Nanobody edits against an EthD domain-containing protein from Sphingomonas

Target sequence: MMVTMTVLYPYDAEKPFDEAYFTATHVPLLKEVWGDAVTVVSVHHALAGLSGDPAFSTIAQVDFASMEAFQQAMAQPRSAEVQGDVVNYSGVVPQVQLSRKVA

Starting nanobody, numbered sequentially along the chain: EVQLQESGGGLVQAGGSLRLSCAASGRTSSIVGRGWFRQAPGKEREFVAEIFPFDGETYYADSVKGRFTISRDNAKNTVYLQMNSLKPEDTAVYYCAALVERGFFLTYWGQGTQVTVSS

The predicted pose of the binder on its target:
Amino acid sequence: MMVTMTVLYPYDAEKPFDEAYFTATHVPLLKEVWGDAVTVVSVHHALAGLSGDPAFSTIAQVDFASMEAFQQAMAQPRSAEVQGDVVNYSGVVPQVQLSRKVA
Amino acid sequence: EVQLQESGGGLVQAGGSLRLSCAASGRTSSIVGRGWFRQAPGKEREFVAEIFPFDGETYYADSVKGRFTISRDNAKNTVYLQMNSLKPEDTAVYYCAALVERGFFLTYWGQGTQVTVSS
Repeated sequence: MMVTMTVLYPYDAEKPFDEAYFTATHVPLLKEVWGDAVTVVSVHHALAGLSGDPAFSTIAQVDFASMEAFQQAMAQPRSAEVQGDVVNYSGVVPQVQLSRKVA
Repeated sequence: EVQLQESGGGLVQAGGSLRLSCAASGRTSSIVGRGWFRQAPGKEREFVAEIFPFDGETYYADSVKGRFTISRDNAKNTVYLQMNSLKPEDTAVYYCAALVERGFFLTYWGQGTQVTVSS
């Protein structure tokens, strides 16, 4: 069963998301550390909100091959390095949830 | 901080059973998953089982499916691993794990309990 870690970066006009760092440095780092456990990384930057500012500036979705792959990845010592890198591209604390992929 | 304490390890003959316990204390409100890992000599620590408090769903490594059962007692803040039909290959130090959410996912570890399965 595939699982997805969804990382939601709240929108804050005063705390912009560093897209260049994220794509050039952070995504390669997570792929290096988590390796084959990760099957897909998709990152979406907001264009608009329906009735105002978007709720999130950026939504990242990291697919793992299985719950076992996810749990094994989170247990790696270098996973703290991936998580700690957030300060280099985000001025906000992200919201994170784990979901199962149903379609 | 989350603190985890395992108990219930020991020596058992192949085909036997053991039940491991893991009590959690400290800042337990941030725990989003409870589970078990194991580490055999010379091998990496590997996932065994997880239970998510949110919906009670359970997940198992393929090597233990049908033999091991994870369960919980919310009143005691404790999870259990019932290990049946034990094999020598199950010999390892078993670690209780707590998946914690604080902006990202983090895993907290217990000290480990030895399980030895003799043939």

All structures and changes in binding described here are computational predictions, not experimental observations.

1. What does F52W, in the binder's CDR2, do to the starting design? Result: The mutant is predicted to bind far more weakly. F52 lies against target M67 and L98, both hydrophobic, but with tryptophan there the complex cannot be modelled reliably. The larger double ring may not fit the space that phenylalanine occupies. The starting design remains the running best.

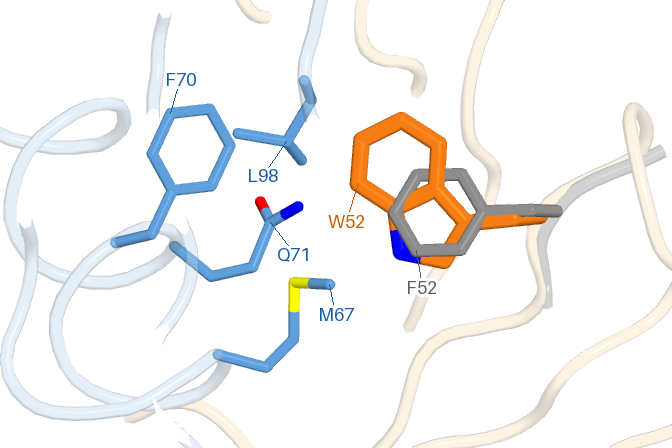
F52W beside target M67, F70, Q71 and L98, with the old side chain in gray, the new one in orange and target residues in blue. Only one of the repeated predictions is pictured each time, with dashes for its possible hydrogen bonds; the text goes by what most predictions agree on, which may be fewer bonds.

2. How does F52Y, at the same CDR2 position, compare with the running best? Result: It underperforms by a wide margin in silico, and the edit is dropped. Again, no dependable pose emerges. Tyrosine adds only a hydroxyl to the ring that meets target M67 and L98, which suggests that this spot has little tolerance for extra length or polarity.

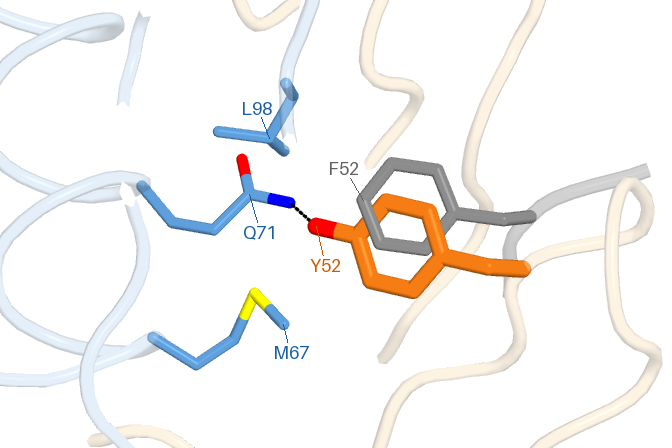
F52Y with target M67, Q71 and L98.

3. What follows from P53V, one residue further along CDR2? Result: The mutant is predicted to bind more tightly and becomes the running best. Neither proline nor valine has a lasting contact with the target, so the effect is probably indirect. Elsewhere, binder D62 gains a backbone hydrogen bond to target E68 and binder E101 meets target V96, while binder F104 leaves target V7. Removing proline's backbone constraint may let the loop settle differently.

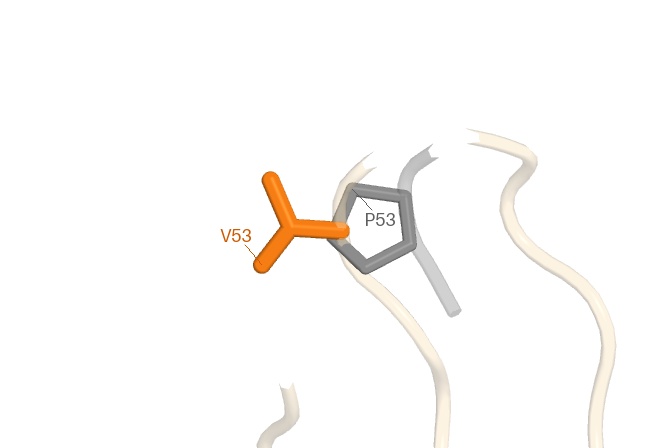
P53V, with no target residue near enough to be drawn.

4. How does the design respond to G103Y in CDR3? Result: It outperforms the running best in silico, and Y103 is carried forward. Glycine only grazes target V93, P94 and V96. Tyrosine rests against target Q83, V86, V87, V93 and P94, and its backbone hydrogen-bonds to Q83. Neighboring binder F104 picks up target V7 and H26, although the bond from binder D62 to target E68 is lost. Covering a largely nonpolar patch with a broad ring plausibly accounts for the gain.

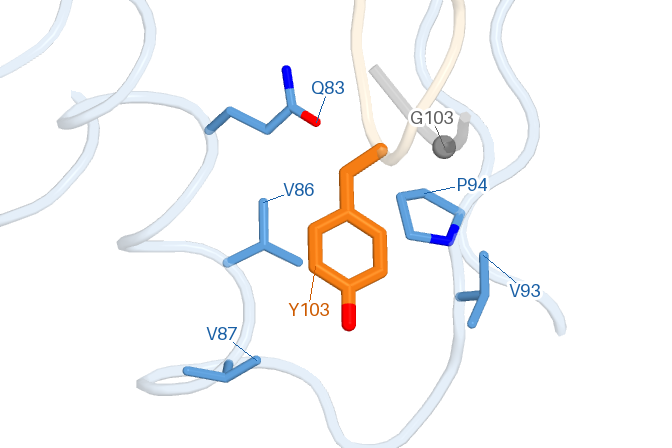
G103Y with target Q83, V86, V87, V93 and P94.

5. What does F52W do in a binder that now carries V53 and Y103? Result: The mutant is inferior by the score, so F52 stays. This time tryptophan can be placed, and it touches the same target M67 and L98 as phenylalanine. Binder E50 trades packing against target Q71 for a hydrogen bond, and binder F47 loses its packing against target Q72. The larger ring finds no new partner and may disturb its neighbors.

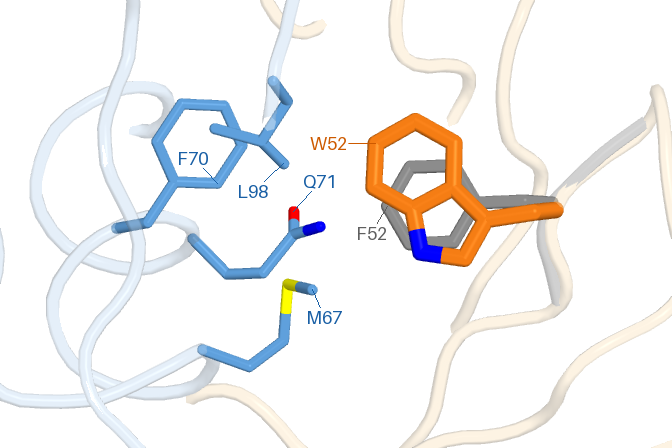
F52W with target M67, F70, Q71 and L98.

6. What happens when R102G and L106Y are made together in CDR3? Result: The double mutant is predicted to bind more tightly and takes over as the running best. Where R102 only brushes target Q83, G102 hydrogen-bonds to it through the backbone. L106 sits against target S79, A80 and Q83, whereas Y106 lies on Q71, M74 and A75 and forms a main-chain hydrogen bond with M74. The binder shifts on the target: its F104 reaches target M5, its E50 and D62 hydrogen-bond to target Q71 and E68, and its F52 leaves target L98. Glycine's flexibility and tyrosine's flat ring may both suit this arrangement, but their contributions cannot be separated here.

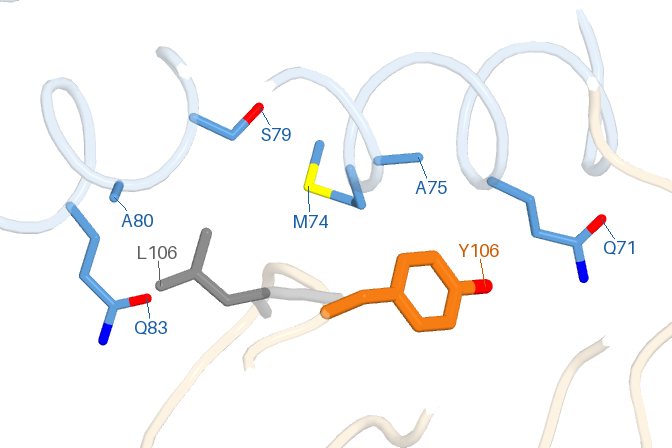
L106Y with target Q71, M74, A75, S79, A80 and Q83.

7. How does Y106N in CDR3 fare? Result: Predicted binding is much weaker, and the running best keeps Y106. Asparagine hydrogen-bonds to target Q83 but gives up tyrosine's packing on Q71, M74 and A75, along with the main-chain bond to M74. The pose moves, binder G102 loses its bond to target Q83, and binder F104 comes off target M74. A small amide apparently cannot replace a ring spread across this helical surface.

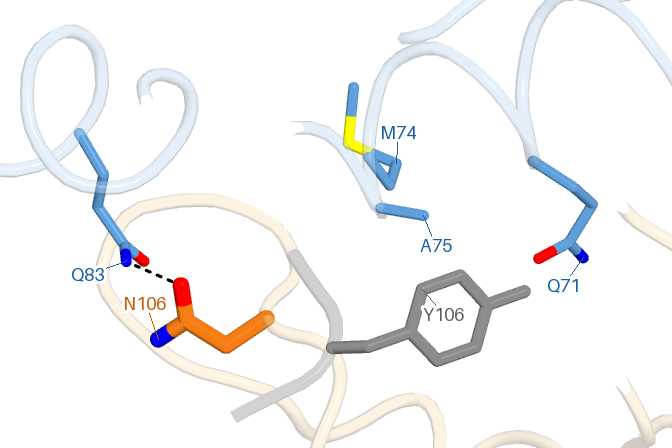
Y106N with target Q71, M74, A75 and Q83.

8. What is the effect of pairing R34M in CDR1 with F52W in CDR2? Result: The pair underperforms in silico, and neither edit is kept. Binder position 34 makes no consistent target contact as arginine or methionine. At binder position 52, phenylalanine touches target M67, while tryptophan touches L98 instead. The loss agrees with the earlier F52W mutants, though R34M may contribute too.

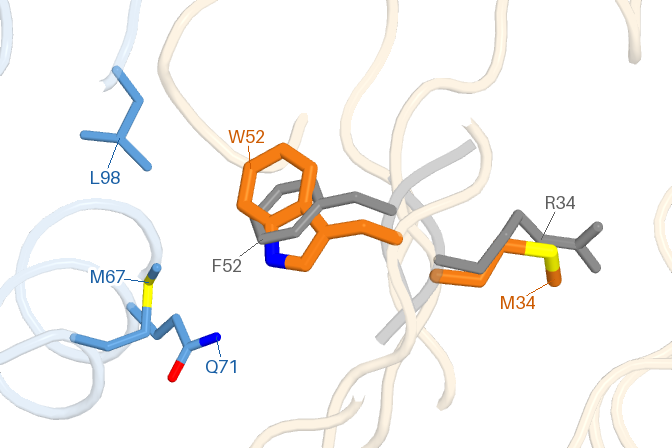
F52W and R34M with target M67, Q71 and L98.

9. How does Y106R in CDR3 compare with the running best? Result: The mutant is far inferior by the score and is set aside. Arginine lies against target Q83, abandoning tyrosine's contacts with Q71, M74 and A75. As the binder repositions, its E50, D62 and G102 lose their hydrogen bonds to target Q71, E68 and Q83, respectively. Together with Y106N, this suggests that the ring helps hold the whole pose, a job that neither a short polar side chain nor a long charged one can do.

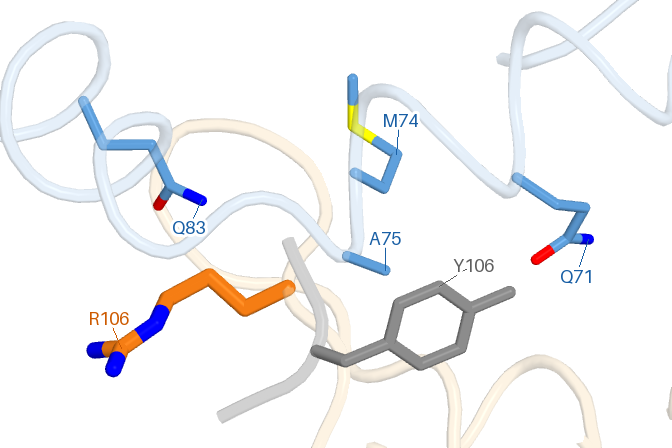
Y106R with target Q71, M74, A75 and Q83.

10. What does F54R in CDR2 change? Result: Predicted binding is essentially unchanged, and the running best retains F54. Neither residue stays in contact with the target, although nearby binder F52 loses touch with target M67. Lying outside the interface probably lets this position accept a large change in chemistry.

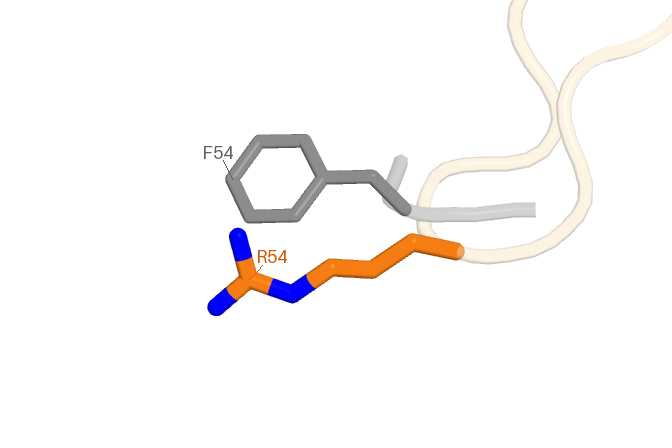
F54R, with no target residue close enough to appear.

11. What comes of F104D in CDR3? Result: The mutant is predicted to bind far more weakly and is discarded. In the running best, F104 nestles among target M5, W34, M74, V82 and Q83, with a backbone hydrogen bond to Q83. With aspartate, no trustworthy pose is found. The site is mostly hydrophobic, so a short, negatively charged side chain would likely leave it unfilled and be costly to strip of water.

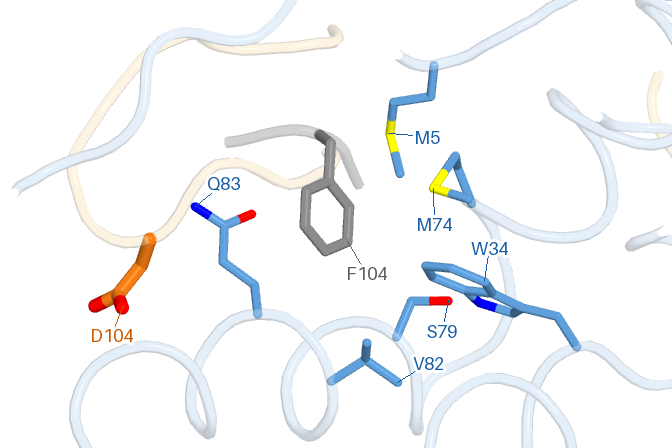
F104D, laid onto the earlier design's pose, with target M5, W34, M74, S79, V82 and Q83.

12. How does the binder do with Y103I in CDR3? Result: It is inferior by the score, so Y103 remains. In the pose adopted since mutant 6, Y103 makes only glancing contact with target Q83, whereas isoleucine packs against that residue. These contacts do not explain the loss. One possibility is that isoleucine, which branches close to the backbone, suits the shape of the loop less well.

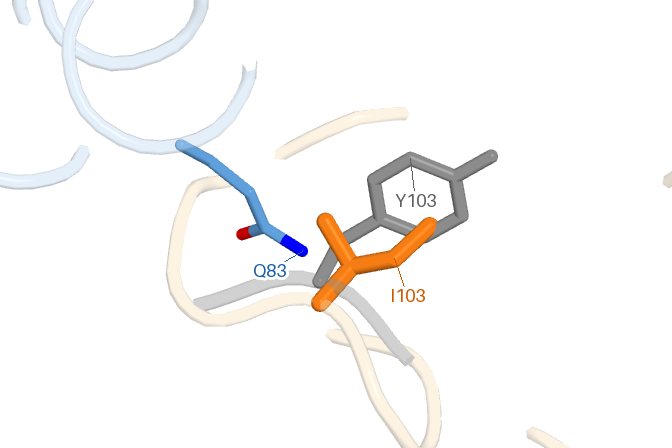
Y103I with target Q83.

13. What happens with Y59L in CDR2? Result: The mutant underperforms severely in silico and is not retained. Y59 rests on target M67, and with leucine the binder can no longer be placed with confidence. Leucine is hydrophobic too, so that property alone seems insufficient. The reach and flat face of an aromatic ring, a common partner for methionine, may be what matters.

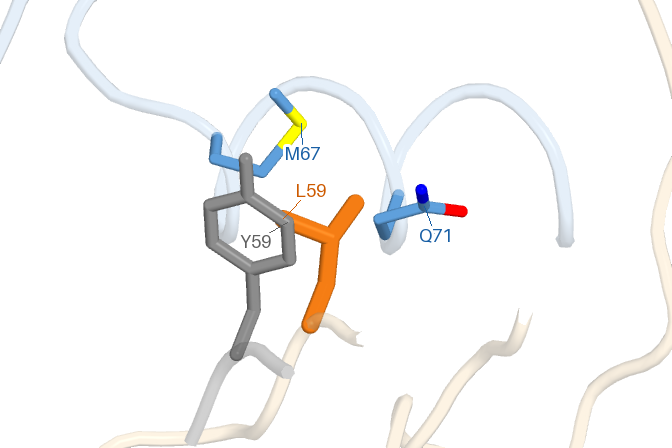
Y59L with target M67 and Q71.

14. How do F52D in CDR2 and G102P in CDR3 act together? Result: The double mutant is predicted to bind much more weakly, and both edits are dropped. D52 loses phenylalanine's contact with target M67, and P102 loses glycine's backbone bond to target Q83. The pose changes, costing binder framework residues F37, R45 and F47 contacts with target Q71, Q72 and E68, respectively. Aspartate is a poor match for methionine, and proline stiffens the backbone and has no amide hydrogen to donate, so either edit could be responsible.

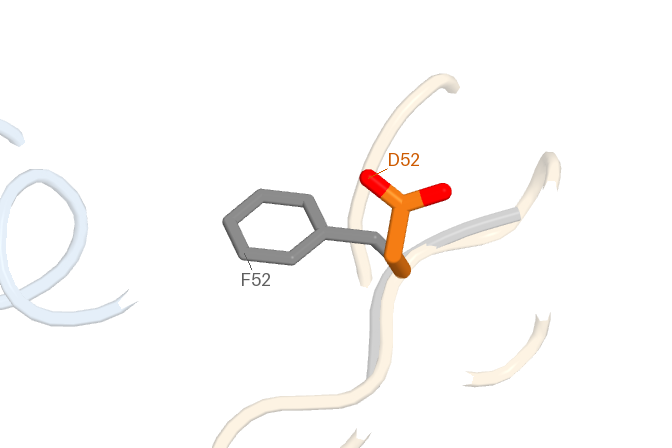
F52D, with the old binder laid onto the new pose and no target residue near enough to be drawn.

15. Where does Y59W in CDR2 stand against the running best? Result: The two are about level by the score, and Y59 stays. Tryptophan preserves the contact with target M67 and also reaches target M1, with no evident benefit. Set beside Y59L, this supports the idea that the position needs an aromatic ring and has room for a larger one.

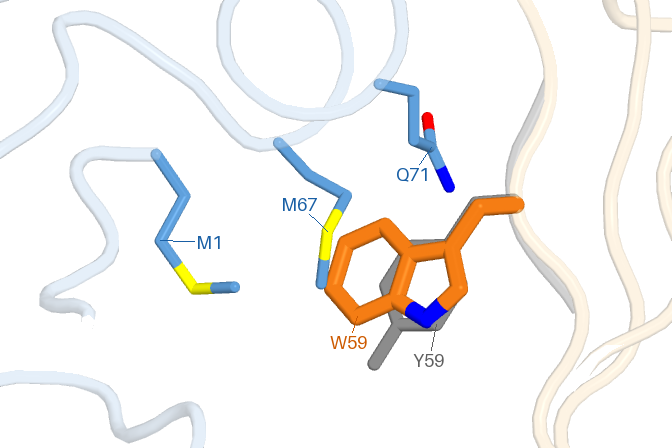
Y59W with target M1, M67 and Q71.

16. What is the outcome of F104S in CDR3? Result: The mutant is far inferior by the score, leaving F104 in place. Serine keeps the backbone hydrogen bond to target Q83 and adds another through its side chain, but all of phenylalanine's packing against target M5, W34, M74, V82 and Q83 disappears. An extra hydrogen bond seems to be poor compensation for emptying a hydrophobic pocket.

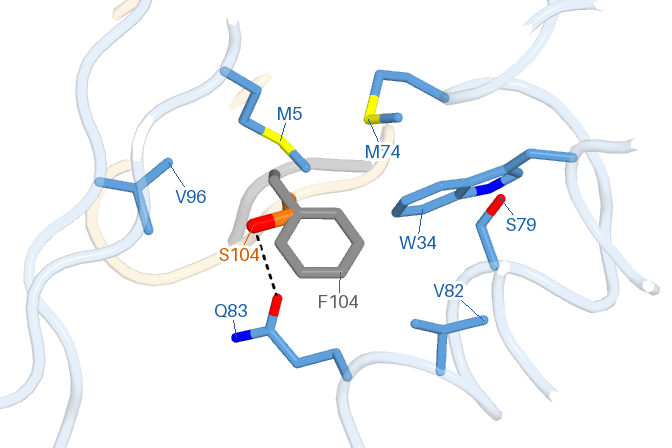
F104S with target M5, W34, M74, S79, V82, Q83 and V96.

17. How does the combination of Y59F in CDR2 and F104L in CDR3 fare? Result: It is predicted to bind more weakly, and neither edit is carried forward. F59 keeps target M67 and adds M1. L104 retains target M5 and Q83, including the backbone bond, and gains V96, but it misses W34, M74 and V82. Binder F105 also loses target M74. Partial filling of the pocket would explain a milder loss than with serine or aspartate, although removing the hydroxyl at binder position 59 may play a part.

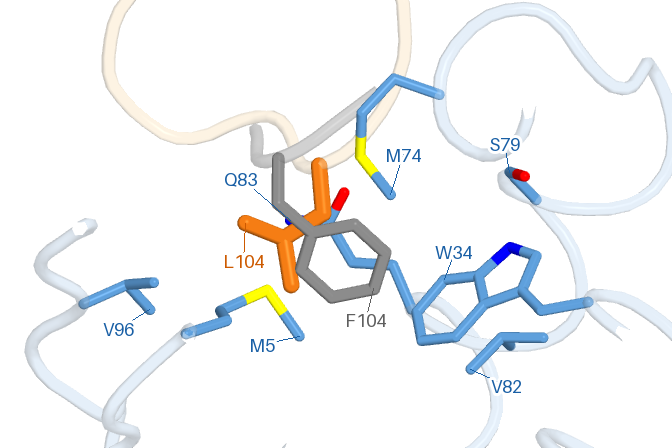
F104L with target M5, W34, M74, S79, V82, Q83 and V96.

18. What does Y59Q in CDR2 do? Result: The mutant underperforms heavily in silico, and Y59 is kept. Glutamine still touches target M67, but binder D62 loses its backbone bond to target E68, and binder F104 and F105 both leave target M74, despite some new contacts elsewhere. As with leucine, the inference is that an aromatic ring here steadies the wider interface.

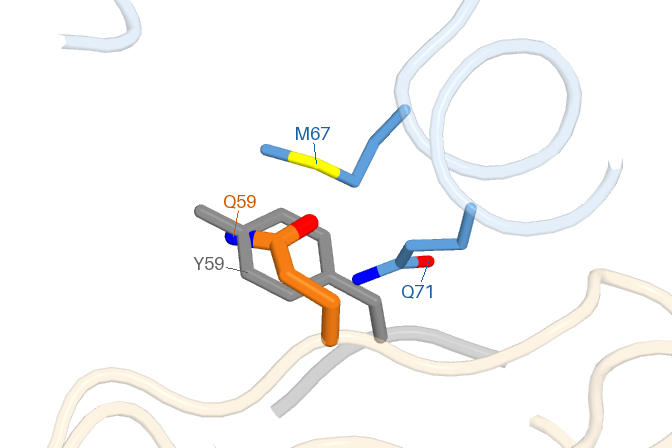
Y59Q with target M67 and Q71.

The best design overall is mutant 6, which carries P53V, R102G, G103Y and L106Y. It is predicted to bind far more tightly than the starting nanobody, and its interface is modelled with confidence.

Final sequence: EVQLQESGGGLVQAGGSLRLSCAASGRTSSIVGRGWFRQAPGKEREFVAEIFVFDGETYYADSVKGRFTISRDNAKNTVYLQMNSLKPEDTAVYYCAALVEGYFFYTYWGQGTQVTVSS

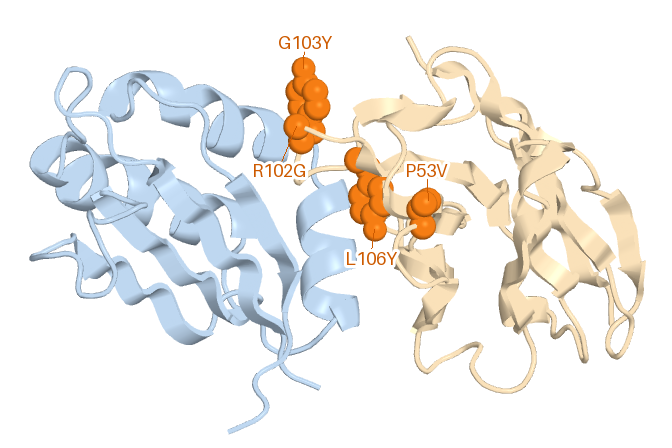
The whole final complex, with the target in pale blue, the binder in pale orange and the side chains that differ from the start as orange spheres.

For this target, the predictions favor aromatic side chains set against a mostly helical surface. In CDR3, binder F104 fills the hydrophobic pocket formed by target M5, W34, M74 and V82, and binder Y106 covers target Q71, M74 and A75. Between them, binder F105 lies on target M74, S79, A80 and Q83, while the backbones of binder G102 and F104 hydrogen-bond to target Q83. In CDR2, target M67 is best met by phenylalanine at binder position 52 and tyrosine or tryptophan at 59. Valine at binder position 53 and tyrosine at 103 are also favored, though they touch the target little or not at all in the final pose. Binder F37, R45, F47, E50, D62 and W109, none of them edited, complete the interface along target E68, Q71, Q72 and A75.

The predictions argue against small polar or charged side chains at binder positions 104 and 106, leucine or glutamine at 59, tryptophan or tyrosine at 52, isoleucine at 103, and the pairing of aspartate at 52 with proline at 102. Above all, they disfavor trading a well-seated ring for a hydrogen bond.